The target is a bacterial DUF433 domain-containing protein.

Target sequence: MSTVEPIEVIHPHVERRSGIQGGRPVIKGTRFPVSSIVQNHRRGLSVDEILREFPHLQPAQVYDALSYYYDHREQIDREIEKLTDLERVAQNHPPTLQPTDDTCQGLPR

Starting binder sequence: SEEVRLAKNQLLDTAAEISSMPGVESDLAPNSGKNVGERLYDAVDKDDFEGIKKNIEIFKKLKVKSKKLKREHIYKLEINFGFLKYLMQ

Predicted starting complex, target first:
């Protein structure tokens, strides 16, 4: 007789490993961060477009990463915000390719 | 420091994306089979600034399918690596 106890399957394609990037969530078995999937999706890429840009990823992995994001929004949004703020500071200090004078000096939009 | 950690995370995230781009397979390290993105990730992880510089230059010369994504990644690498060097001088 099979057990009827549920086996919880939550985010099977996402993992966190201590000592790697402070335990930031990545696609299981890879170094590809969940936050990268979130950021690309926010920039307007569909899941299909993400898969075309990164063909080693699978649909289940991308959808699972987005699911993980919505279960951990506060954490991931906070880290994305910090990374975005740092890029703004990095562009102003010291300049590498662009001057420090305005929004034109930022990442390609 | 937090800024160093964040600059390194930006470089690591960019390297991870590069590792998954179509076309990076054309330049595999003969001993390890690692592509340029994987080698770049390892160099950032080890604070190997010469390795970071070397692999950025290799990536710049590499023919990849998405020229737009390549330009975006080069920009991110140069900004964040430049800032990381500034922070750790």
């Amino acid at each position: 007789m099979s057990t009827v106890e549920p086996i919880e399957v939550i985010h099977p394609h996402v993992e966190r490993r201590s000592g790697i990037q402070g335990g930031r969530p990545v696609i299981k078995g890879t170094r590809f961060p969940v936050s990268s999937i979130v950021q690309n999706h926010r920039r307007g890429l569909s899941v299909d477009e993400i898969l075309r840009e990164f063909p080693h990823l699978q649909p289940a992995q991308v959808y699972d990463a987005l699911s993980y994001y919505y279960d951990h929004r506060e954490q991931i949004d906070r880290e994305i915000e910090k990374l975005t703020d740092l890029e703004r500071v990095a562009q102003n200090h010291p300049p590498t390719l662009q001057p420090t004078d305005d929004t034109c000096q930022g990442l390609p939009r | 420091s937090e800024e160093v950690r964040l600059a390194k995370n930006q470089l690591l995230d960019t390297a991870a994306e590069i590792s998954s781009m179509p076309g990076v397979e054309s330049d595999l390290a003969p001993n390890s089979g690692k592509n340029v993105g994987e080698r770049l990730y390892d160099a950032v992880d080890k604070d190997d600034f010469e390795g970071i510089k070397k692999n950025i230059e290799i990536f710049k010369k590499l023919k990849v399918k998405s020229k737009k994504l390549k330009r975006e990644h080069i920009y991110k690498l140069e900004i964040n690596f430049g800032f990381l060097k500034y922070l750790m001088q």

All structures and binding outcomes described here are computed predictions, and none has been measured in an experiment.

## Trial 1: K76I

Should K76I be made, recognition of the target is predicted to deteriorate sharply. In binder helix 4, lysine and isoleucine alike only graze target E87, but binder Q10 loses its hydrogen bond to the backbone of target L83. A positive charge near the acidic E87 may matter more than so light a contact suggests. The starting design remains the parent sequence, on which the next mutation is made.

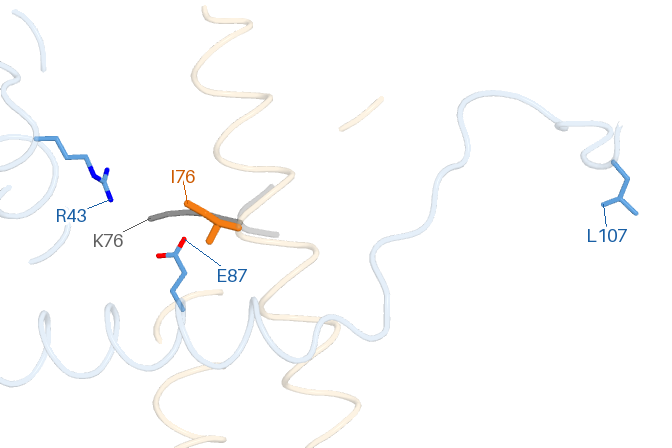
K76I near target R43, E87 and L107, with the old side chain in gray, the new one in orange and target residues in blue. The close-ups each come from a single predicted structure, whose polar contacts are dashed; some don't hold up in repeat predictions, and the text doesn't count them.

## Trial 2: S66D

Variant S66D has far lower predicted affinity than the parent sequence and is discarded. The binder's loop serine lies just within reach of target E53, whereas the aspartate variant cannot be placed reliably on the target. Repulsion between two carboxylates is a plausible cause.

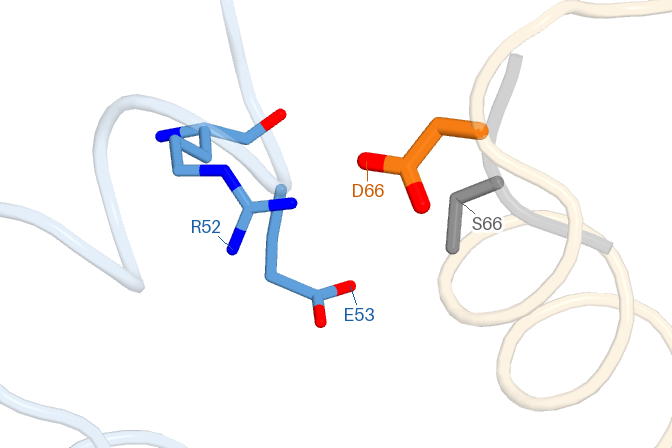
S66D beside target R52 and E53.

## Trial 3: E17F

With E17F, the modelled association seems to deteriorate greatly. E17, in binder helix 1, rests against target F32, S36 and F54 and hydrogen-bonds to S36 and N40. Phenylalanine is bulkier and cannot make those bonds, which may explain why no dependable binding mode emerges. The parent sequence stands.

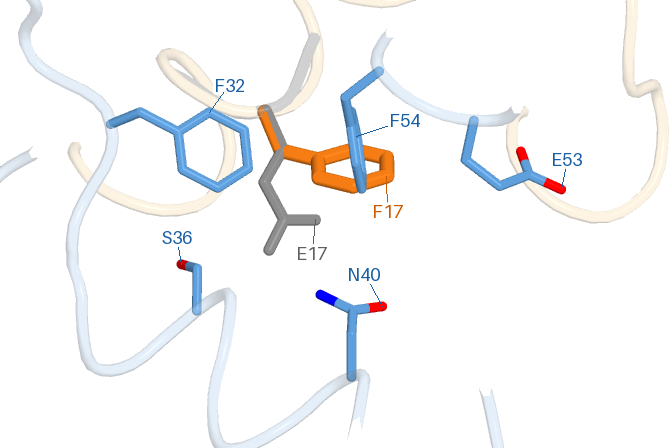
E17F, superimposed on the parent sequence's pose, among target F32, S36, N40, E53 and F54.

## Trial 4: E17Q

The E17Q variant's engagement with the target is predicted to intensify. Glutamine preserves the packing and hydrogen bonds of glutamate. Elsewhere, binder Y41 gains a hydrogen bond to the backbone of target Q21, although binder D13 approaches the like-charged target E79. A neutral amide is probably easier to bury beside aromatic rings than a carboxylate. E17Q joins the parent sequence.

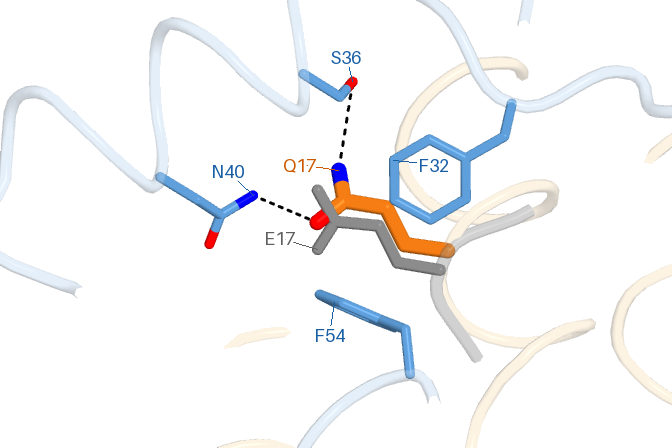
E17Q with target F32, S36, N40 and F54.

## Trial 5: A16Q

Should A16Q be made, recognition is expected to deteriorate severely. The alanine, in binder helix 1, brushes target Q21, R31, F32 and P33, and glutamine leaves the complex without a convincing arrangement. There may be little room for more than a methyl group here, and A16 is retained.

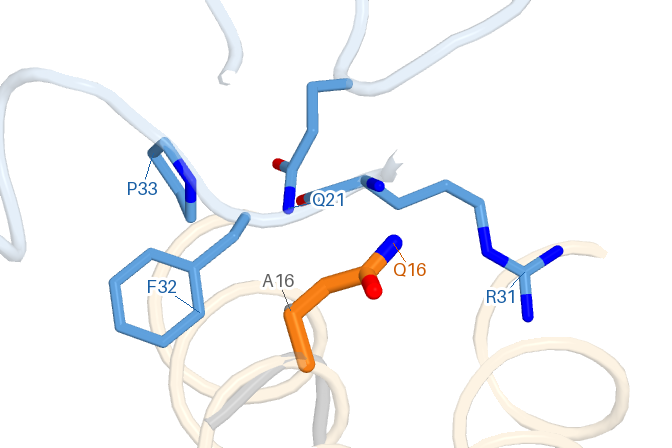
A16Q, overlaid on the parent sequence's pose, with target Q21, R31, F32 and P33.

## Trial 6: Q10V and D45S

The variant carrying Q10V and D45S has lower computed affinity than the parent sequence. In binder helix 1, Q10 hydrogen-bonds to target E87 and the backbone of L83; valine touches both residues but forms neither bond. In helix 2, D45S gives up a faint contact with target G19. The lost bonds may be responsible, but the two mutations cannot be judged separately, and neither is kept.

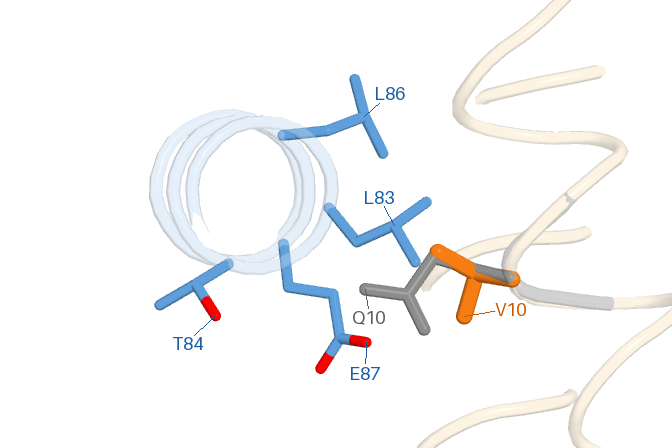
Q10V facing target L83, T84, L86 and E87.

## Trial 7: L6W and N9E

With L6W and N9E, the predicted association seems to deteriorate drastically. In binder helix 1, L6 lies against target K82 and L86, and N9 against target R24. The variant has no well-defined bound position. Tryptophan may be too large, although the glutamate could also contribute, and the pair is dropped.

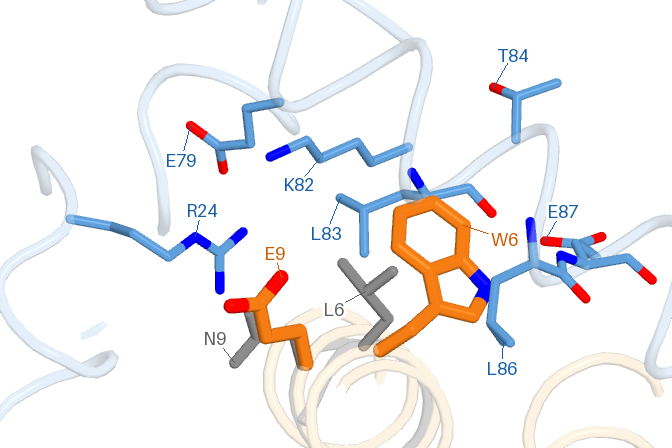
L6W and N9E, placed on the parent sequence's pose, near target R24, E79, K82, L83 and L86.

## Trial 8: Q17H

The Q17H variant's modelled engagement fades markedly. Glutamine's hydrogen bonds to target S36 and N40 give way to an uncertain complex. Histidine is polar, so polarity alone appears insufficient: the site probably needs the reach and flexibility that glutamine and glutamate share and both tested rings lack. Binder Q17 stays.

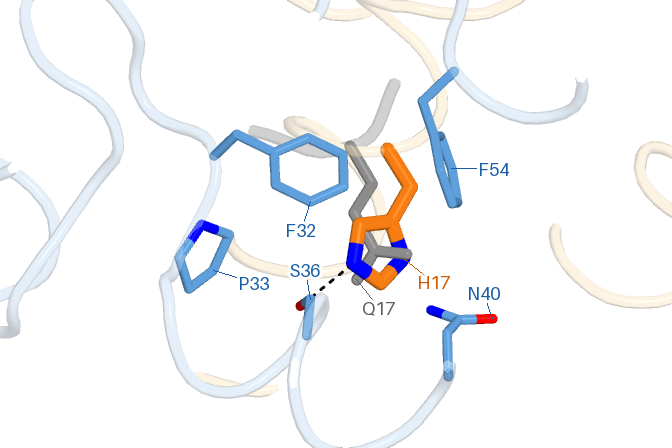
Q17H among target F32, P33, S36, N40 and F54.

## Trial 9: Q10L

Should Q10L be made, recognition is predicted to improve. Leucine trades glutamine's hydrogen bonds for packing against target L83, L86 and E87. Binder N80 also gains a hydrogen bond to target E87, while binder Y75 loses one to target Q91. Covering the target's leucines with a well-fitting nonpolar side chain apparently outweighs the lost bonds; the shorter valine does not reach L86. Q10L is carried forward.

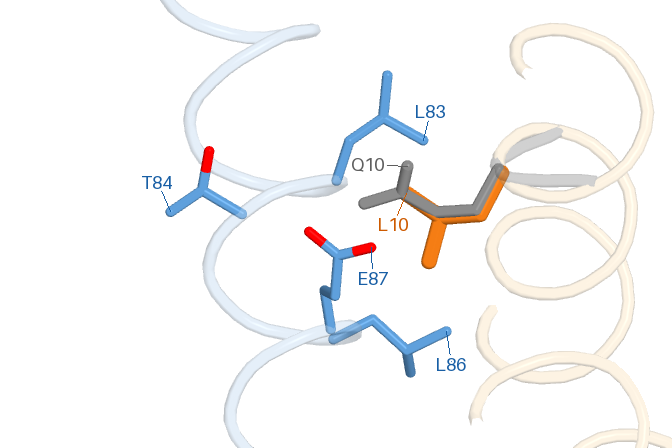
Q10L against target L83, T84, L86 and E87.

## Trial 10: F83W

Variant F83W has lower predicted affinity than the parent sequence. F83, in binder helix 4, nestles among target L86, V89, A90 and H93. Tryptophan keeps V89 and A90, reaches target P95 and hydrogen-bonds to the H93 backbone, but leaves L86. Binder E3 and Y86 also lose their packing against target L86 and H93, respectively. The new contacts seem not to repay these losses, and F83 is retained.

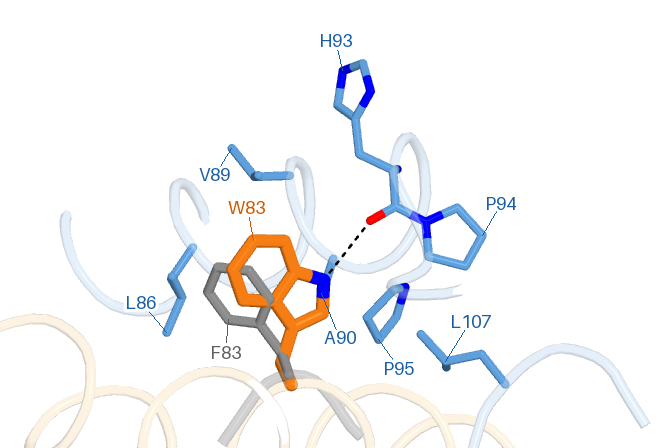
F83W with target L86, V89, A90, H93 and P95.

## Trial 11: K53E

With K53E, the computed association seems to hold. This position in binder helix 3 makes no lasting target contact with either side chain, which probably explains why even a charge reversal is tolerated. The parent sequence is unchanged.

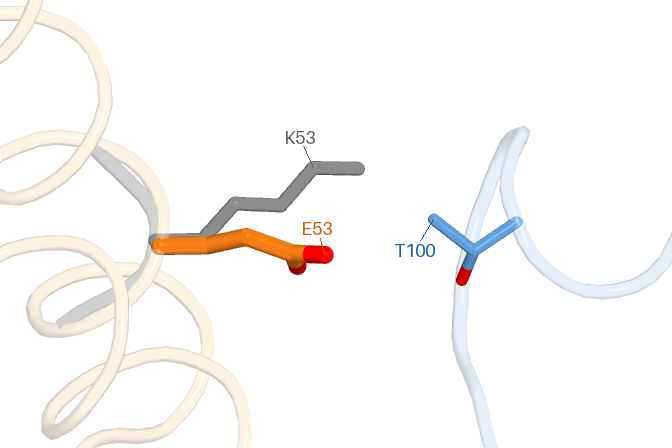
K53E shown with target T100.

## Trial 12: P22S and E72F

For the variant with P22S and E72F, engagement is expected to intensify. Binder loop position 22 touches target P55 before and after. In helix 4, position 72 exchanges a salt bridge with target R43 for packing against it, a contact that suits an aromatic ring and arginine's flat, charged end. Binder A16 and H73 also settle against target R31 and F54, respectively. Both mutations enter the parent sequence, though neither can be credited alone.

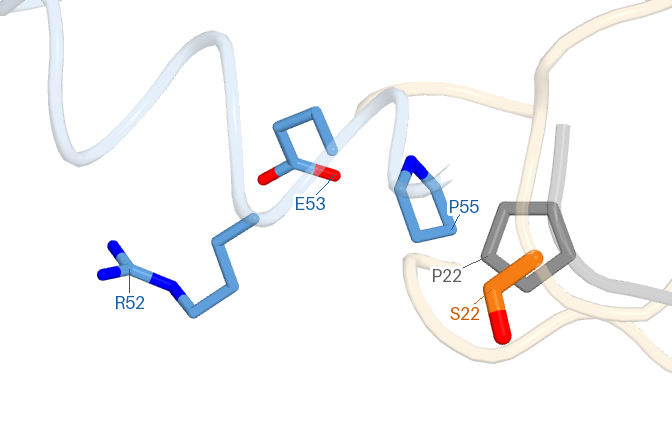
P22S near target R52, E53 and P55.

## Trial 13: Y75H and I79L

Should Y75H and I79L be made, predicted recognition will continue essentially unaltered. Both lie in binder helix 4. Position 75 only skims target Q91 either way, while L79 keeps isoleucine's contacts with target A90 and Q91 and adds E87. The extra packing brings no evident benefit, and the pair is not adopted.

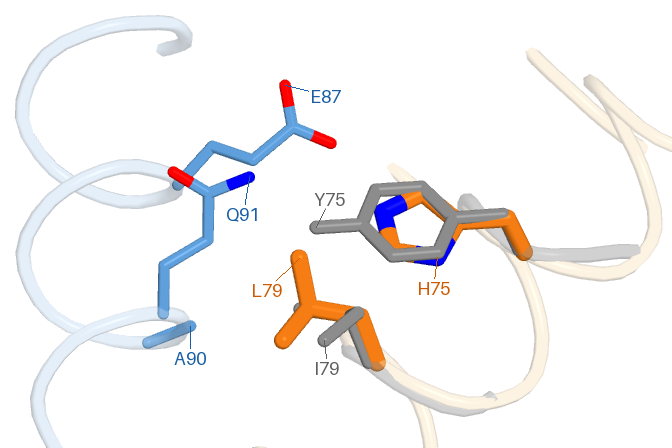
I79L and Y75H alongside target E87, A90 and Q91.

## Trial 14: L10P

Variant L10P has lower modelled affinity than the parent sequence. Proline still meets target L83, L86 and E87, but binder E2 loses its salt bridge with target K82, and binder E3 its contact with target L86. Lacking a backbone amide hydrogen, proline probably distorts the start of helix 1. L10 stays.

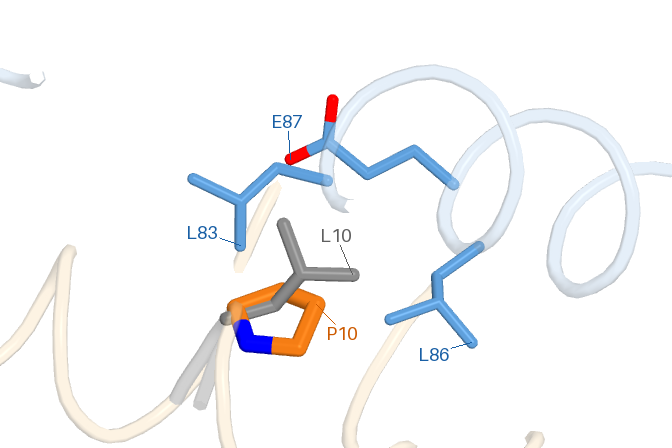
L10P beside target L83, L86 and E87.

## Trial 15: S20Q

With S20Q, the predicted association appears to hold steady. In binder helix 1, glutamine maintains serine's contacts with target F32 and F54 and extends to L57. The site seems to accept a longer side chain without rewarding it, and the parent sequence keeps S20.

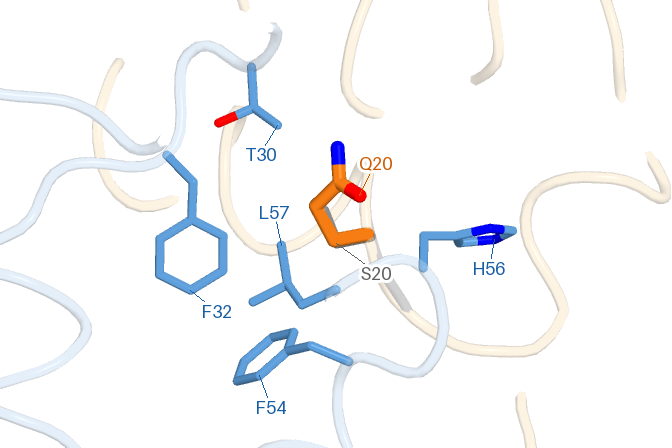
S20Q among target T30, F32, F54, H56 and L57.

## Trial 16: L6N

The L6N variant's engagement is predicted to fade. Binder L6 spans target K82 and L86, whereas asparagine touches only K82, and binder D13 also slips away from target P33. A polar amide is probably a poor partner for the nonpolar L86. The mutation is set aside.

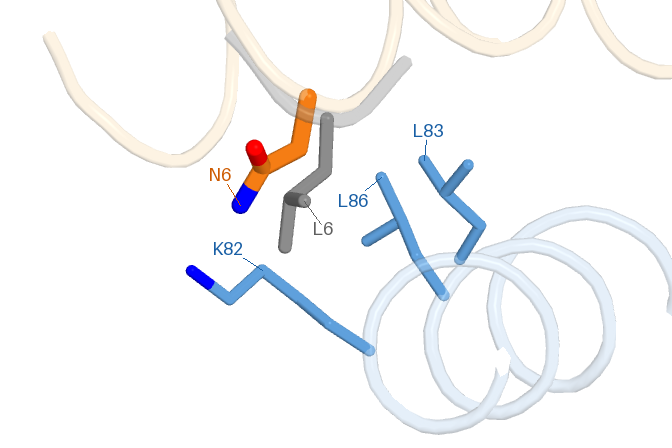
L6N facing target K82, L83 and L86.

## Trial 17: L10F and Q89S

Should L10F and Q89S be made, recognition is expected to deteriorate steeply. Phenylalanine contacts target L83 and E87 but misses L86. Binder N80 loses its hydrogen bond to target E87, and binder H73 its contact with target F54. Binder position 89 has no stable target contact before or after, so an ill-fitting ring is the likelier cause, though it is not tested alone. Neither mutation is kept.

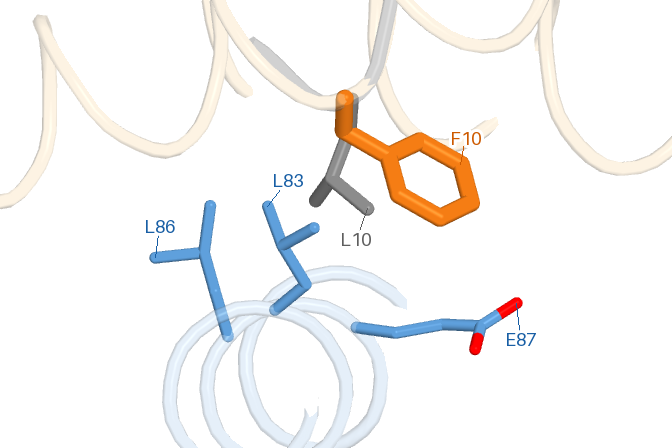
L10F with target L83, L86 and E87.

## What the target asks of a binder

The best design carries Q10L, E17Q, P22S and E72F. Its interface is modelled with confidence, and it is predicted to bind far better than the starting design.

Final binder sequence: SEEVRLAKNLLLDTAAQISSMSGVESDLAPNSGKNVGERLYDAVDKDDFEGIKKNIEIFKKLKVKSKKLKRFHIYKLEINFGFLKYLMQ

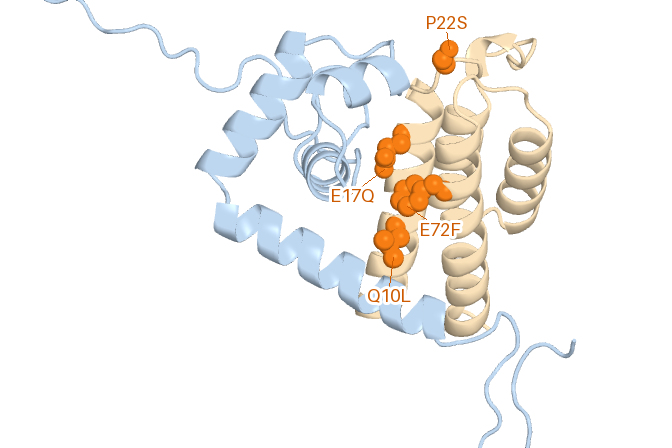
The final complex, with the target in pale blue, the binder in pale orange and the side chains changed from the start as orange spheres.

The predictions favor nonpolar side chains of fitting size along the target helix bearing L83 and L86: leucine at binder positions 6 and 10, and phenylalanine at 83. All three touch target L86, and each variant that gives up one of these contacts fares worse. Near target F32, S36 and N40, they favor a neutral, flexible hydrogen-bonding residue, glutamine, at binder position 17, beside a small alanine at 16.

Around these sites, the preferred design pairs binder E2, D13, D42 and K76 with the oppositely charged target K82, R24, R31 and E87, although only K76 is probed by mutation. Binder S66 hydrogen-bonds to target E53, and binder S22 and F72 are favored as a pair. The changes tried at binder positions 20, 53, 75 and 79 make little difference.

In the binder, the predictions argue against rings at 17, extra bulk at 16 or 83, asparagine at 6, proline and probably phenylalanine at 10, a negative charge at 66, and isoleucine in place of the lysine at 76.